# Substitutions in a minibinder against a Bacillota protein

The target was the large polyvalent protein associated domain-containing protein from Bacillota, possibly a single domain of it.

Target sequence: MTFEQVFKIFEDYMEQDKDLEVVKTKKGYLRIIWYDNLPYCEDGYLCQTPEELFDRLLEDCQSFHENRLTKGCRELTPEDTKKAEELCRPYLEKWKEAKRK

Starting minibinder, 81 residues: MPRRRTALELRREAEEGTDPILEAARRLKEIYEREGVERIKEMIERATLEEAIFLYANARLAREHGPELKARAIERINRIQ

Co-folded model of the target and the binder:
């Protein structure tokens, strides 16, 4: 798997999530999530392999949908998490398909 | 399996005063206001990998200096063994 393949898998999500920043370094890709109204990043993380980037972006995508479902204003429920997982399943299926060779 | 905290969770953690990342960012802003951008540049030059990532993520606290600090933090990340 390559970093390019991971970006292709997540391109629709990355276009939607305006709080996500992904920056190229010589060691891999630095992934950062911004929080509205706060000057800090919870999970600045250097992804050194395509697998690490995929795992991080899948979690970010799930959280993105969870936050939209709750509008950031109410408690997260198991049903919210289930719906967010369903919305993110196509990305996981694309990853699984790309790993078949 | 860590995930992004919700706005509600962030408010609760900030009100409880137990968020070390928020406290570190407040301290960084205080350093910038008291000692200026040159102090932050020195911190970047000595940063560990985790520190350089933190400084990148919080470079916007330095307003118009943010882009330069971001570039310096990336340069530091690239050099760390």
């Amino acid at each position: 798997m390559t970093f390019e393949q991971v970006f292709k898998i997540f391109e629709d999500y990355m276009e939607q999530d305006k709080d996500l920043e992904v920056v190229k370094t010589k060691k891999g890709y630095l992934r950062i999530i911004w929080y509205d109204n706060l000057p800090y990043c919870e999970d600045g993380y250097l992804c050194q392999t395509p697998e690490e980037l995929f795992d991080r972006l899948l979690e970010d995508c799930q959280s993105f949908h969870e936050n939209r479902l709750t509008k950031g204003c109410r408690e997260l429920t198991p049903e919210d998490t289930k719906k967010a997982e369903e919305l993110c399943r196509p990305y996981l299926e694309k990853w699984k398909e790309a790993k078949r060779k | 399996m860590p995930r992004r905290r919700t706005a509600l969770e962030l408010r609760r953690e900030a009100e409880e005063g137990t968020d070390p990342i928020l406290e570190a960012a407040r301290r960084l802003k205080e350093i910038y206001e008291r000692e200026g951008v040159e102090r932050i540049k020195e911190m970047i030059e000595r940063a560990t990998l985790e520190e350089a990532i933190f400084l990148y993520a919080n470079a916007r606290l330095a307003r118009e200096h943010g882009p330069e600090l971001k570039a310096r933090a990336i340069e530091r990340i690239n050099r760390i063994q």

All structures, and all effects on binding described here, were computed rather than measured.

## The site

The target offered hydrophobic strand residues, including Val23, Leu30, Ile32 and Leu46, which the binder's fourth helix covered. The fifth helix lay alongside, near target Thr25, and the second met target Tyr40. The binder's N-terminal loop and first helix ran across an acidic region containing target Asp17, Glu42, Glu59, Glu66 and Glu75.

Each mutant was compared with its parent, the best design up to that point. All substitutions were in the binder.

## Ile21→Gln

Ile21, in the second helix, rested against target Tyr40 and Glu42. With glutamine there, predicted affinity rose, and the mutant became the parent. Gln21 hydrogen-bonded to target Asp43, while binder Asn58 lost contact with target Tyr40. An amide probably suited this acidic edge better than a hydrocarbon did.

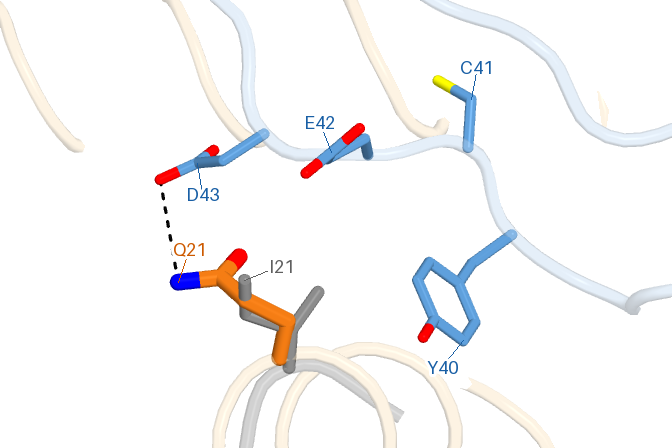
Ile21→Gln near target Tyr40, Glu42 and Asp43, with the old side chain in gray, the new one in orange and target residues in blue. Dashes in these pictures mark polar contacts in a single prediction; the discussion ignores those that don't recur across predictions.

## Met1→Arg/Leu49→Tyr

The N-terminal Met1 touched target Glu59, and Leu49 in the fourth helix touched target Leu46. The mutant came out far behind in the prediction and was dropped. Arg1 only grazed the target, while Tyr49 lay against target Lys27 and Leu46. Either lost methionine packing or the bulkier ring could have been responsible.

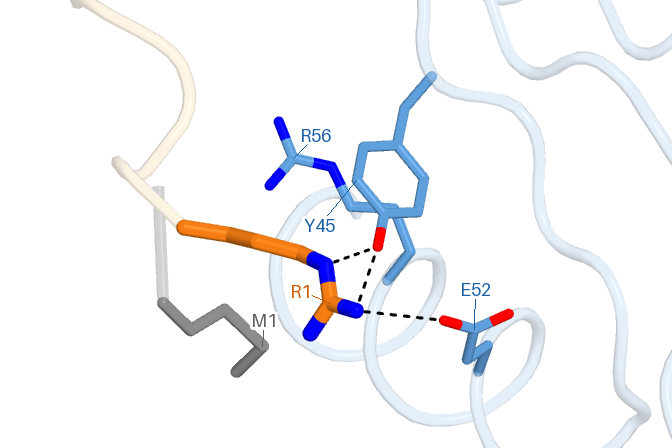
Met1→Arg near target Tyr45, Glu52 and Arg56, with the old binder superimposed on the new pose.

## Arg3→Met

In this parent, Arg3 of the N-terminal loop only brushed target Glu59, Ser63, Glu66 and Leu76. Methionine was predicted to be neutral and was not kept. It found no lasting partner, so one loosely engaged side chain had apparently replaced another.

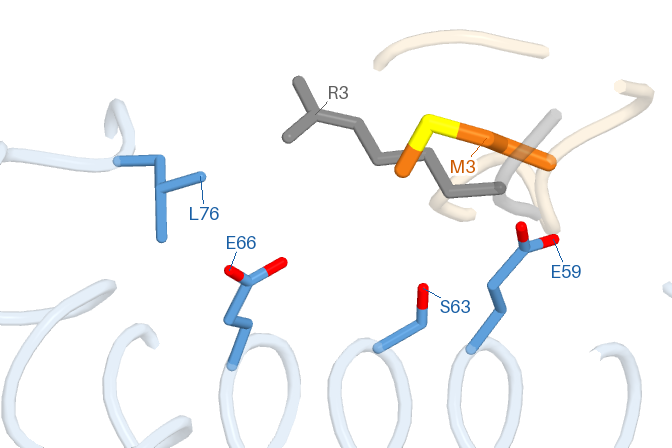
Arg3→Met beside target Glu59, Ser63, Glu66 and Leu76.

## Lys70→Tyr

Lys70, in the fifth helix, formed a salt bridge with target Glu21. Computed binding went down with tyrosine, so lysine stayed. Tyr70 reached target Trp34 and binder Arg60 gained a hydrogen bond to the backbone of target Tyr35, but binder Tyr56 and Ala57 lost packing against target Glu21 and Ile32, respectively. The new contacts seemingly could not repay the lost charge pair and packing.

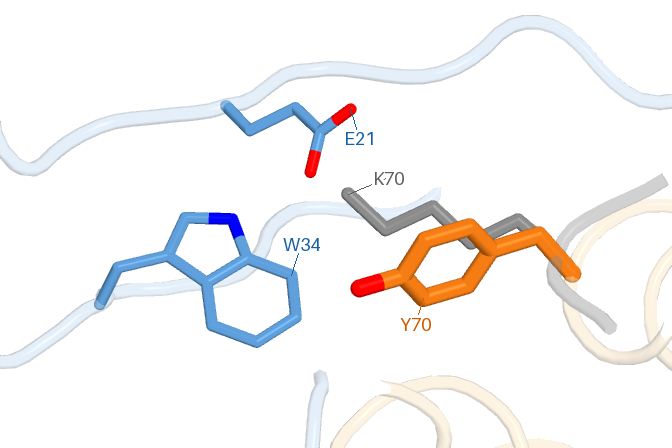
Lys70→Tyr with target Glu21 and Trp34.

## Ile77→Gln

Ile77, further along the fifth helix, sat against target Thr25. Glutamine caused a large predicted loss and was discarded. The new residue could not be placed reliably, so no contacts were available to explain the result. The position may have needed a branched, nonpolar side chain.

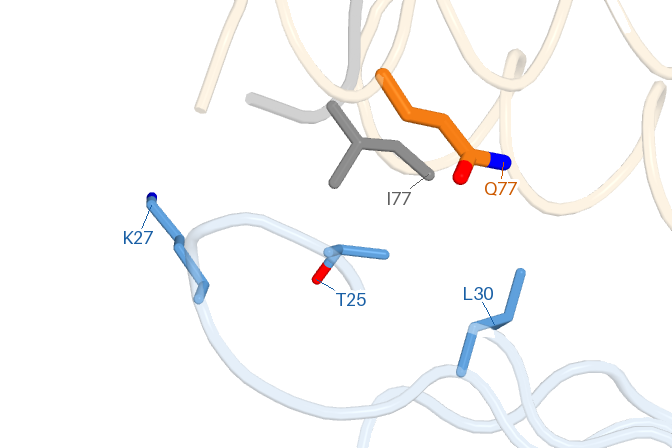
Ile77→Gln near target Thr25, Lys27 and Leu30.

## Ala7→Pro/Leu8→Phe

In the first helix, Ala7 skimmed target Asn67 and Gly72, and Leu8 leaned on target Arg74. Predicted affinity rose sharply, and both substitutions were carried forward. Pro7 fitted against target Tyr35 and Asn67, and Phe8 spread over the target loop from Gly72 to Glu75. Binder Met1 and Pro2 also reached target Tyr45, and binder Arg4 hydrogen-bonded to target Tyr13. Proline is well tolerated at the start of a helix and may have steadied the preceding loop, though this mutant alone could not divide the credit.

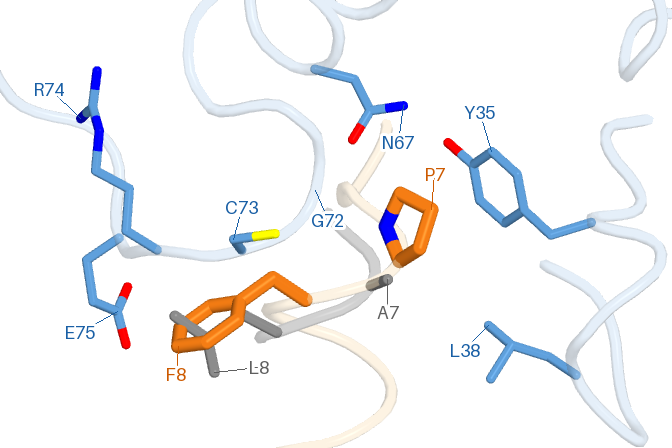
Ala7→Pro/Leu8→Phe with target Tyr35, Asn67 and the loop from Gly72 to Glu75.

## Phe8→Glu/Ala57→Leu

Phe8 covered that target loop, while Ala57 in the fourth helix touched target Ile32. The pair was predicted to be strongly deleterious, and the parent stood. Glu8 held no stable contact, Leu57 met target Ile32 and Gly44, and binder Pro2, Arg4 and Pro7 each lost an interaction. Removal of the ring and crowding at position 57 were both plausible causes.

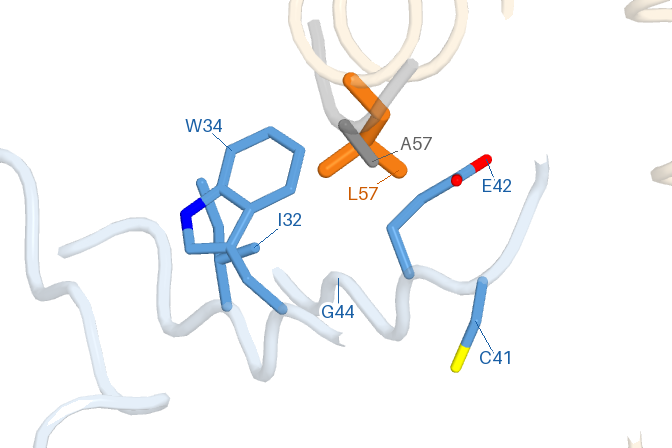
Ala57→Leu among target Ile32, Trp34, Cys41, Glu42 and Gly44.

## Arg5→Leu

Arg5, in the N-terminal loop, hydrogen-bonded through its backbone to target Tyr35 and Glu42. With leucine, computed binding went down steeply, and the mutant was set aside. Leu5 hardly reached target Tyr35 and Asn67, binder Met1 left target Asp55, and binder Pro2 left target Tyr45 and Arg56. The side chain probably helped position the loop, which would explain why backbone bonds went with it.

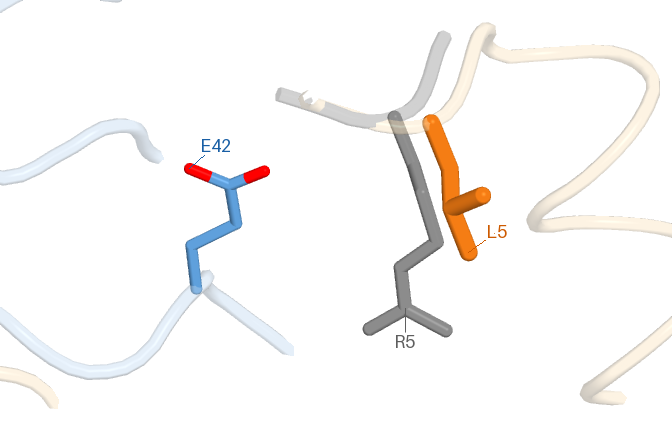
Arg5→Leu beside target Glu42.

## Phe8→Glu

Phe8, lying along target Gly72 to Glu75, was now replaced alone. The mutant came out level in the prediction and was not adopted. Glu8 merely brushed target Gly72, and binder Arg4 and Pro7 again lost contacts. Possibly in compensation, binder Arg5 gained a salt bridge with target Asp43, and binder Glu9 no longer sat close to the like-charged target Glu75. The result pointed to Ala57→Leu as the likely source of the double mutant's large predicted loss.

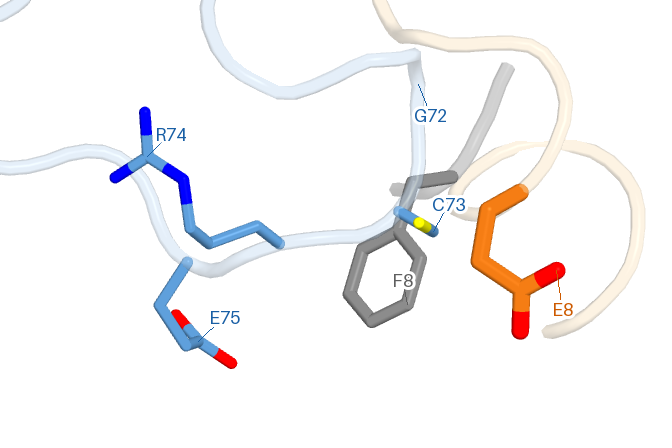
Phe8→Glu with target Gly72, Cys73, Arg74 and Glu75.

## Arg3→Lys/Arg5→Glu

Arg3 by now formed a salt bridge with target Glu66, and the Arg5 backbone bonded to target Tyr35 and Glu42. Predicted affinity fell, so both arginines were retained. Lys3 preserved the bridge and touched target Glu59. Glu5 kept only the bond to target Tyr35, and binder Met1, Pro2 and Arg4 each lost a contact. A carboxylate near target Glu42 seemed the likelier problem, although neither substitution was tested alone.

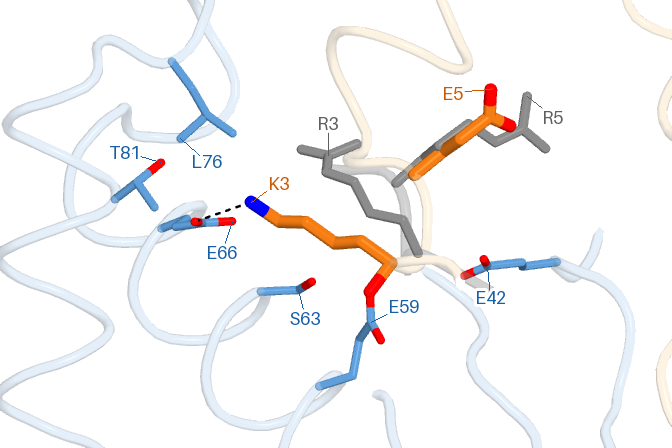
Arg3→Lys/Arg5→Glu near target Glu42, Glu59, Ser63 and Glu66.

## Arg11→Asn

Arg11, in the first helix, touched target Leu38 and hydrogen-bonded to the backbone of target Gly72. Asparagine left computed binding about the same, and the parent was unchanged. Asn11 kept the packing without the hydrogen bond, suggesting that this bond contributed little.

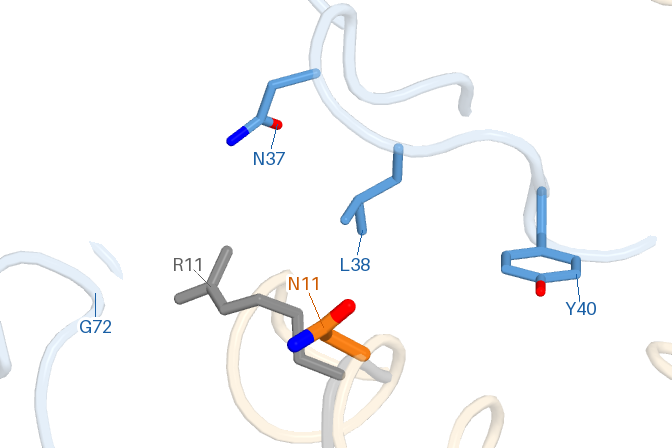
Arg11→Asn with target Asn37, Leu38, Tyr40 and Gly72.

## Arg3→Gln

Arg3 was paired with target Glu66. The glutamine mutant came out behind in the prediction and was dropped. Gln3 made only glancing contacts, binder Pro2 left target Tyr45, and binder Arg4 lost its salt bridge with target Asp60 while gaining packing against target Tyr35. The charge at position 3 probably mattered once it formed a bridge, which it had not done in the parent that tolerated methionine.

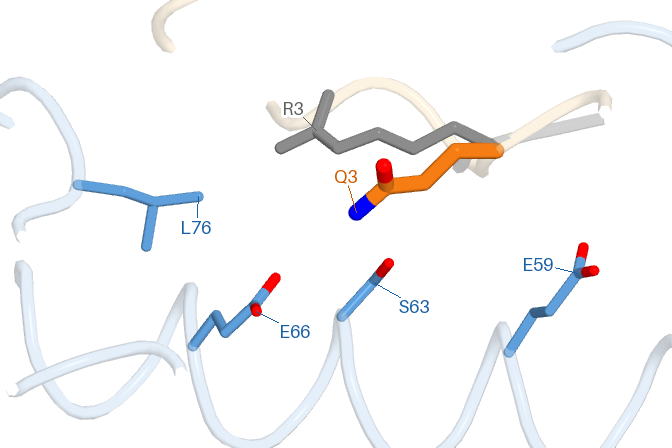
Arg3→Gln beside target Glu59, Ser63, Glu66 and Leu76.

## Ala62→Phe

Ala62, in the fourth helix, had no persistent contact with the target. Phenylalanine was predicted to be beneficial, and this mutant became the parent. Phe62 had no target partner either, but binder Arg5 gained a hydrogen bond to the backbone of target Glu42, binder Thr6 met target Leu76, and binder Leu10 met target Glu42. The effect was presumably indirect, perhaps through packing within the binder.

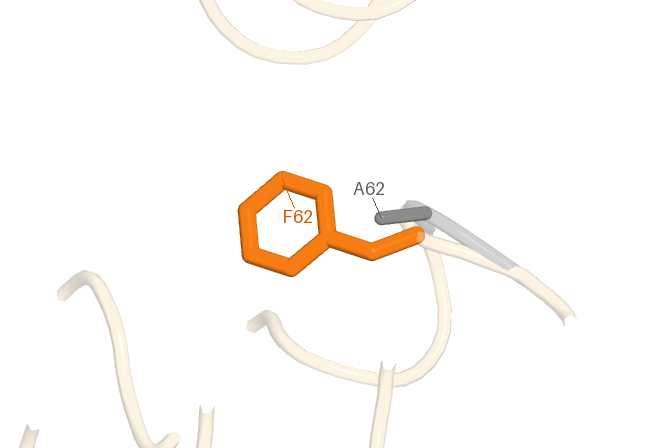
Ala62→Phe, with no target residue near enough to be drawn.

## Pro2→Glu

Pro2 lay against target Tyr45, with its backbone hydrogen-bonded to target Arg56. Glutamate brought a large predicted loss, so proline remained. Glu2 kept the backbone bond but gave up the packing and sat close to target Asp43. Binder Met1 also left target Tyr45. Charge repulsion and a more flexible terminus were likely contributors.

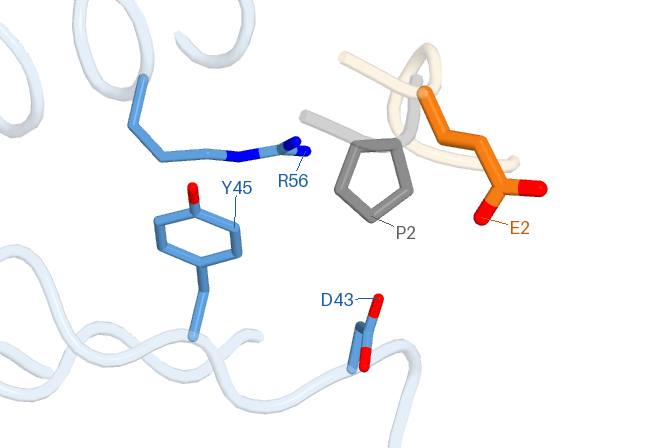
Pro2→Glu near target Asp43, Tyr45 and Arg56.

## Phe8→Leu

Phe8 touched target Cys73, Arg74 and Glu75 in this parent. Restoring the original leucine was predicted to be neutral, and phenylalanine stayed. Leu8 scarcely reached target Arg74 and Glu75, so the ring's broader contact appeared dispensable. By inference, Pro7 had supplied most of the predicted gain from Ala7→Pro/Leu8→Phe, although the parent had since acquired Phe62.

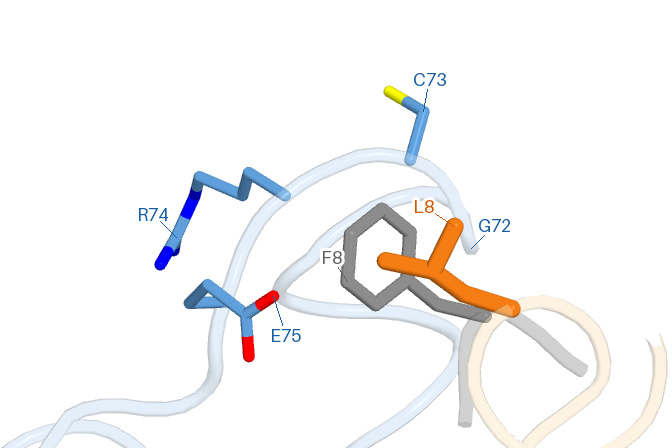
Phe8→Leu along target Gly72, Cys73, Arg74 and Glu75.

## Arg60→Met/Lys70→Leu

Arg60 in the fourth helix rested on target Trp34, and Lys70 bridged to target Glu21. Predicted affinity fell sharply, and neither substitution was kept. Met60 only skimmed target Trp34 and Leu70 found no partner. Binder Arg4 and Arg5 also lost hydrogen bonds, though binder Leu61 gained contact with target Pro39. As with Lys70→Tyr, the missing salt bridge probably mattered, but the share due to position 60 was unresolved.

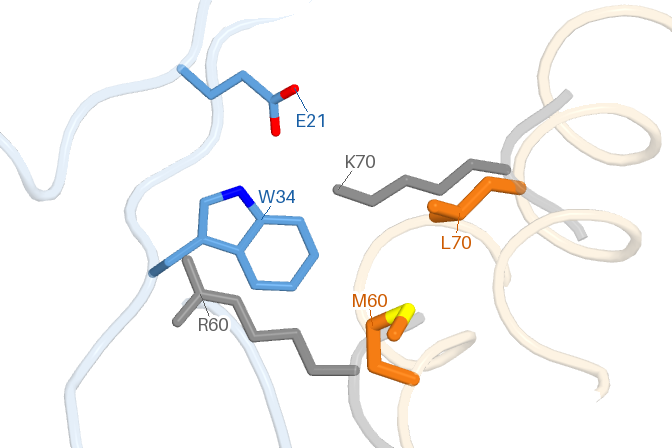
Arg60→Met/Lys70→Leu with target Glu21 and Trp34.

## Phe8→Lys

Phe8, still against target Cys73, Arg74 and Glu75, was exchanged for a positive residue. Computed binding was essentially unchanged, and the parent was retained. Lys8 formed a salt bridge with target Glu75, while binder Arg4 lost a backbone bond to target Glu59 and binder Thr6 left target Leu76. Since opposite charges fared alike here, this position probably contributed little.

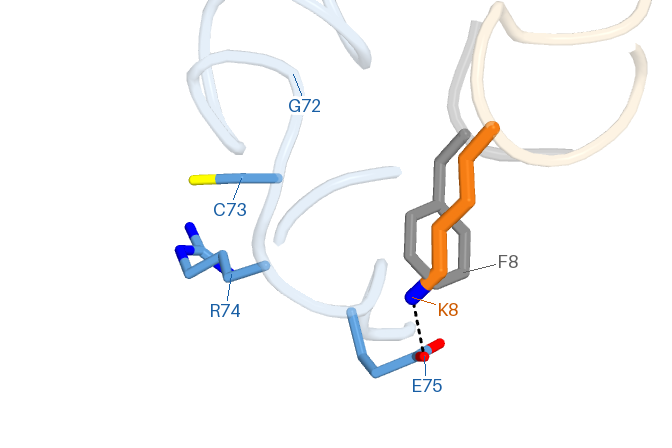
Phe8→Lys beside target Gly72, Cys73, Arg74 and Glu75.

## The resulting design

The best design carried Ala7→Pro/Leu8→Phe/Ile21→Gln/Ala62→Phe. It came out far ahead of the starting binder in the prediction, with a confidently modelled interface.

Final sequence: MPRRRTPFELRREAEEGTDPQLEAARRLKEIYEREGVERIKEMIERATLEEAIFLYANARLFREHGPELKARAIERINRIQ

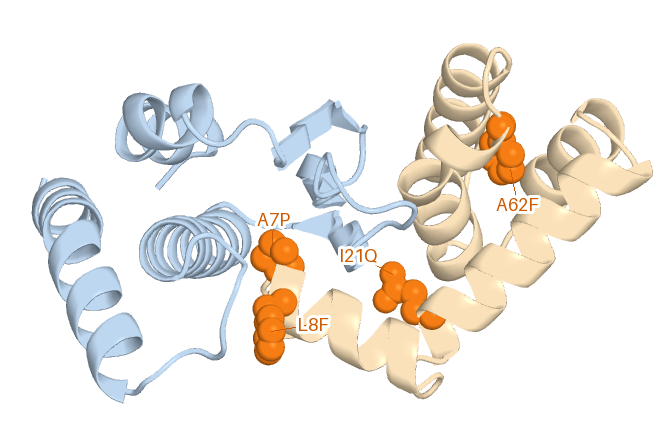
The whole final complex, with the target in pale blue, the binder in pale orange and the side chains that differ from the start as orange spheres.

## What the predictions favored

Over the target's strands, the favored design placed nonpolar or aromatic side chains at binder Leu49, Ile53, Tyr56, Ala57, Ile74 and Ile77. The predictions argued against polar glutamine at 77 and, by inference, extra bulk at 57. Positions 53, 56 and 74 were never varied. Around this patch, they favored a positive residue at binder position 70 for target Glu21 and a hydrogen-bonding amide at binder position 21 for target Asp43. Binder Arg60 on target Trp34 seemed worth keeping, though it was changed only as part of a pair.

Across the acidic region, the predictions favored a well-anchored, positively charged binder N-terminus, with Met1 and Pro2 against target Tyr45, arginines at 3 to 5, and Pro7 against target Tyr35 and Asn67. Glutamate at 2, glutamine at 3, and leucine or probably glutamate at 5 were substitutions to avoid. Binder position 8 accepted aromatic, aliphatic and charged side chains, and position 11 accepted asparagine. Away from direct contact, the predictions preferred phenylalanine to alanine at binder position 62.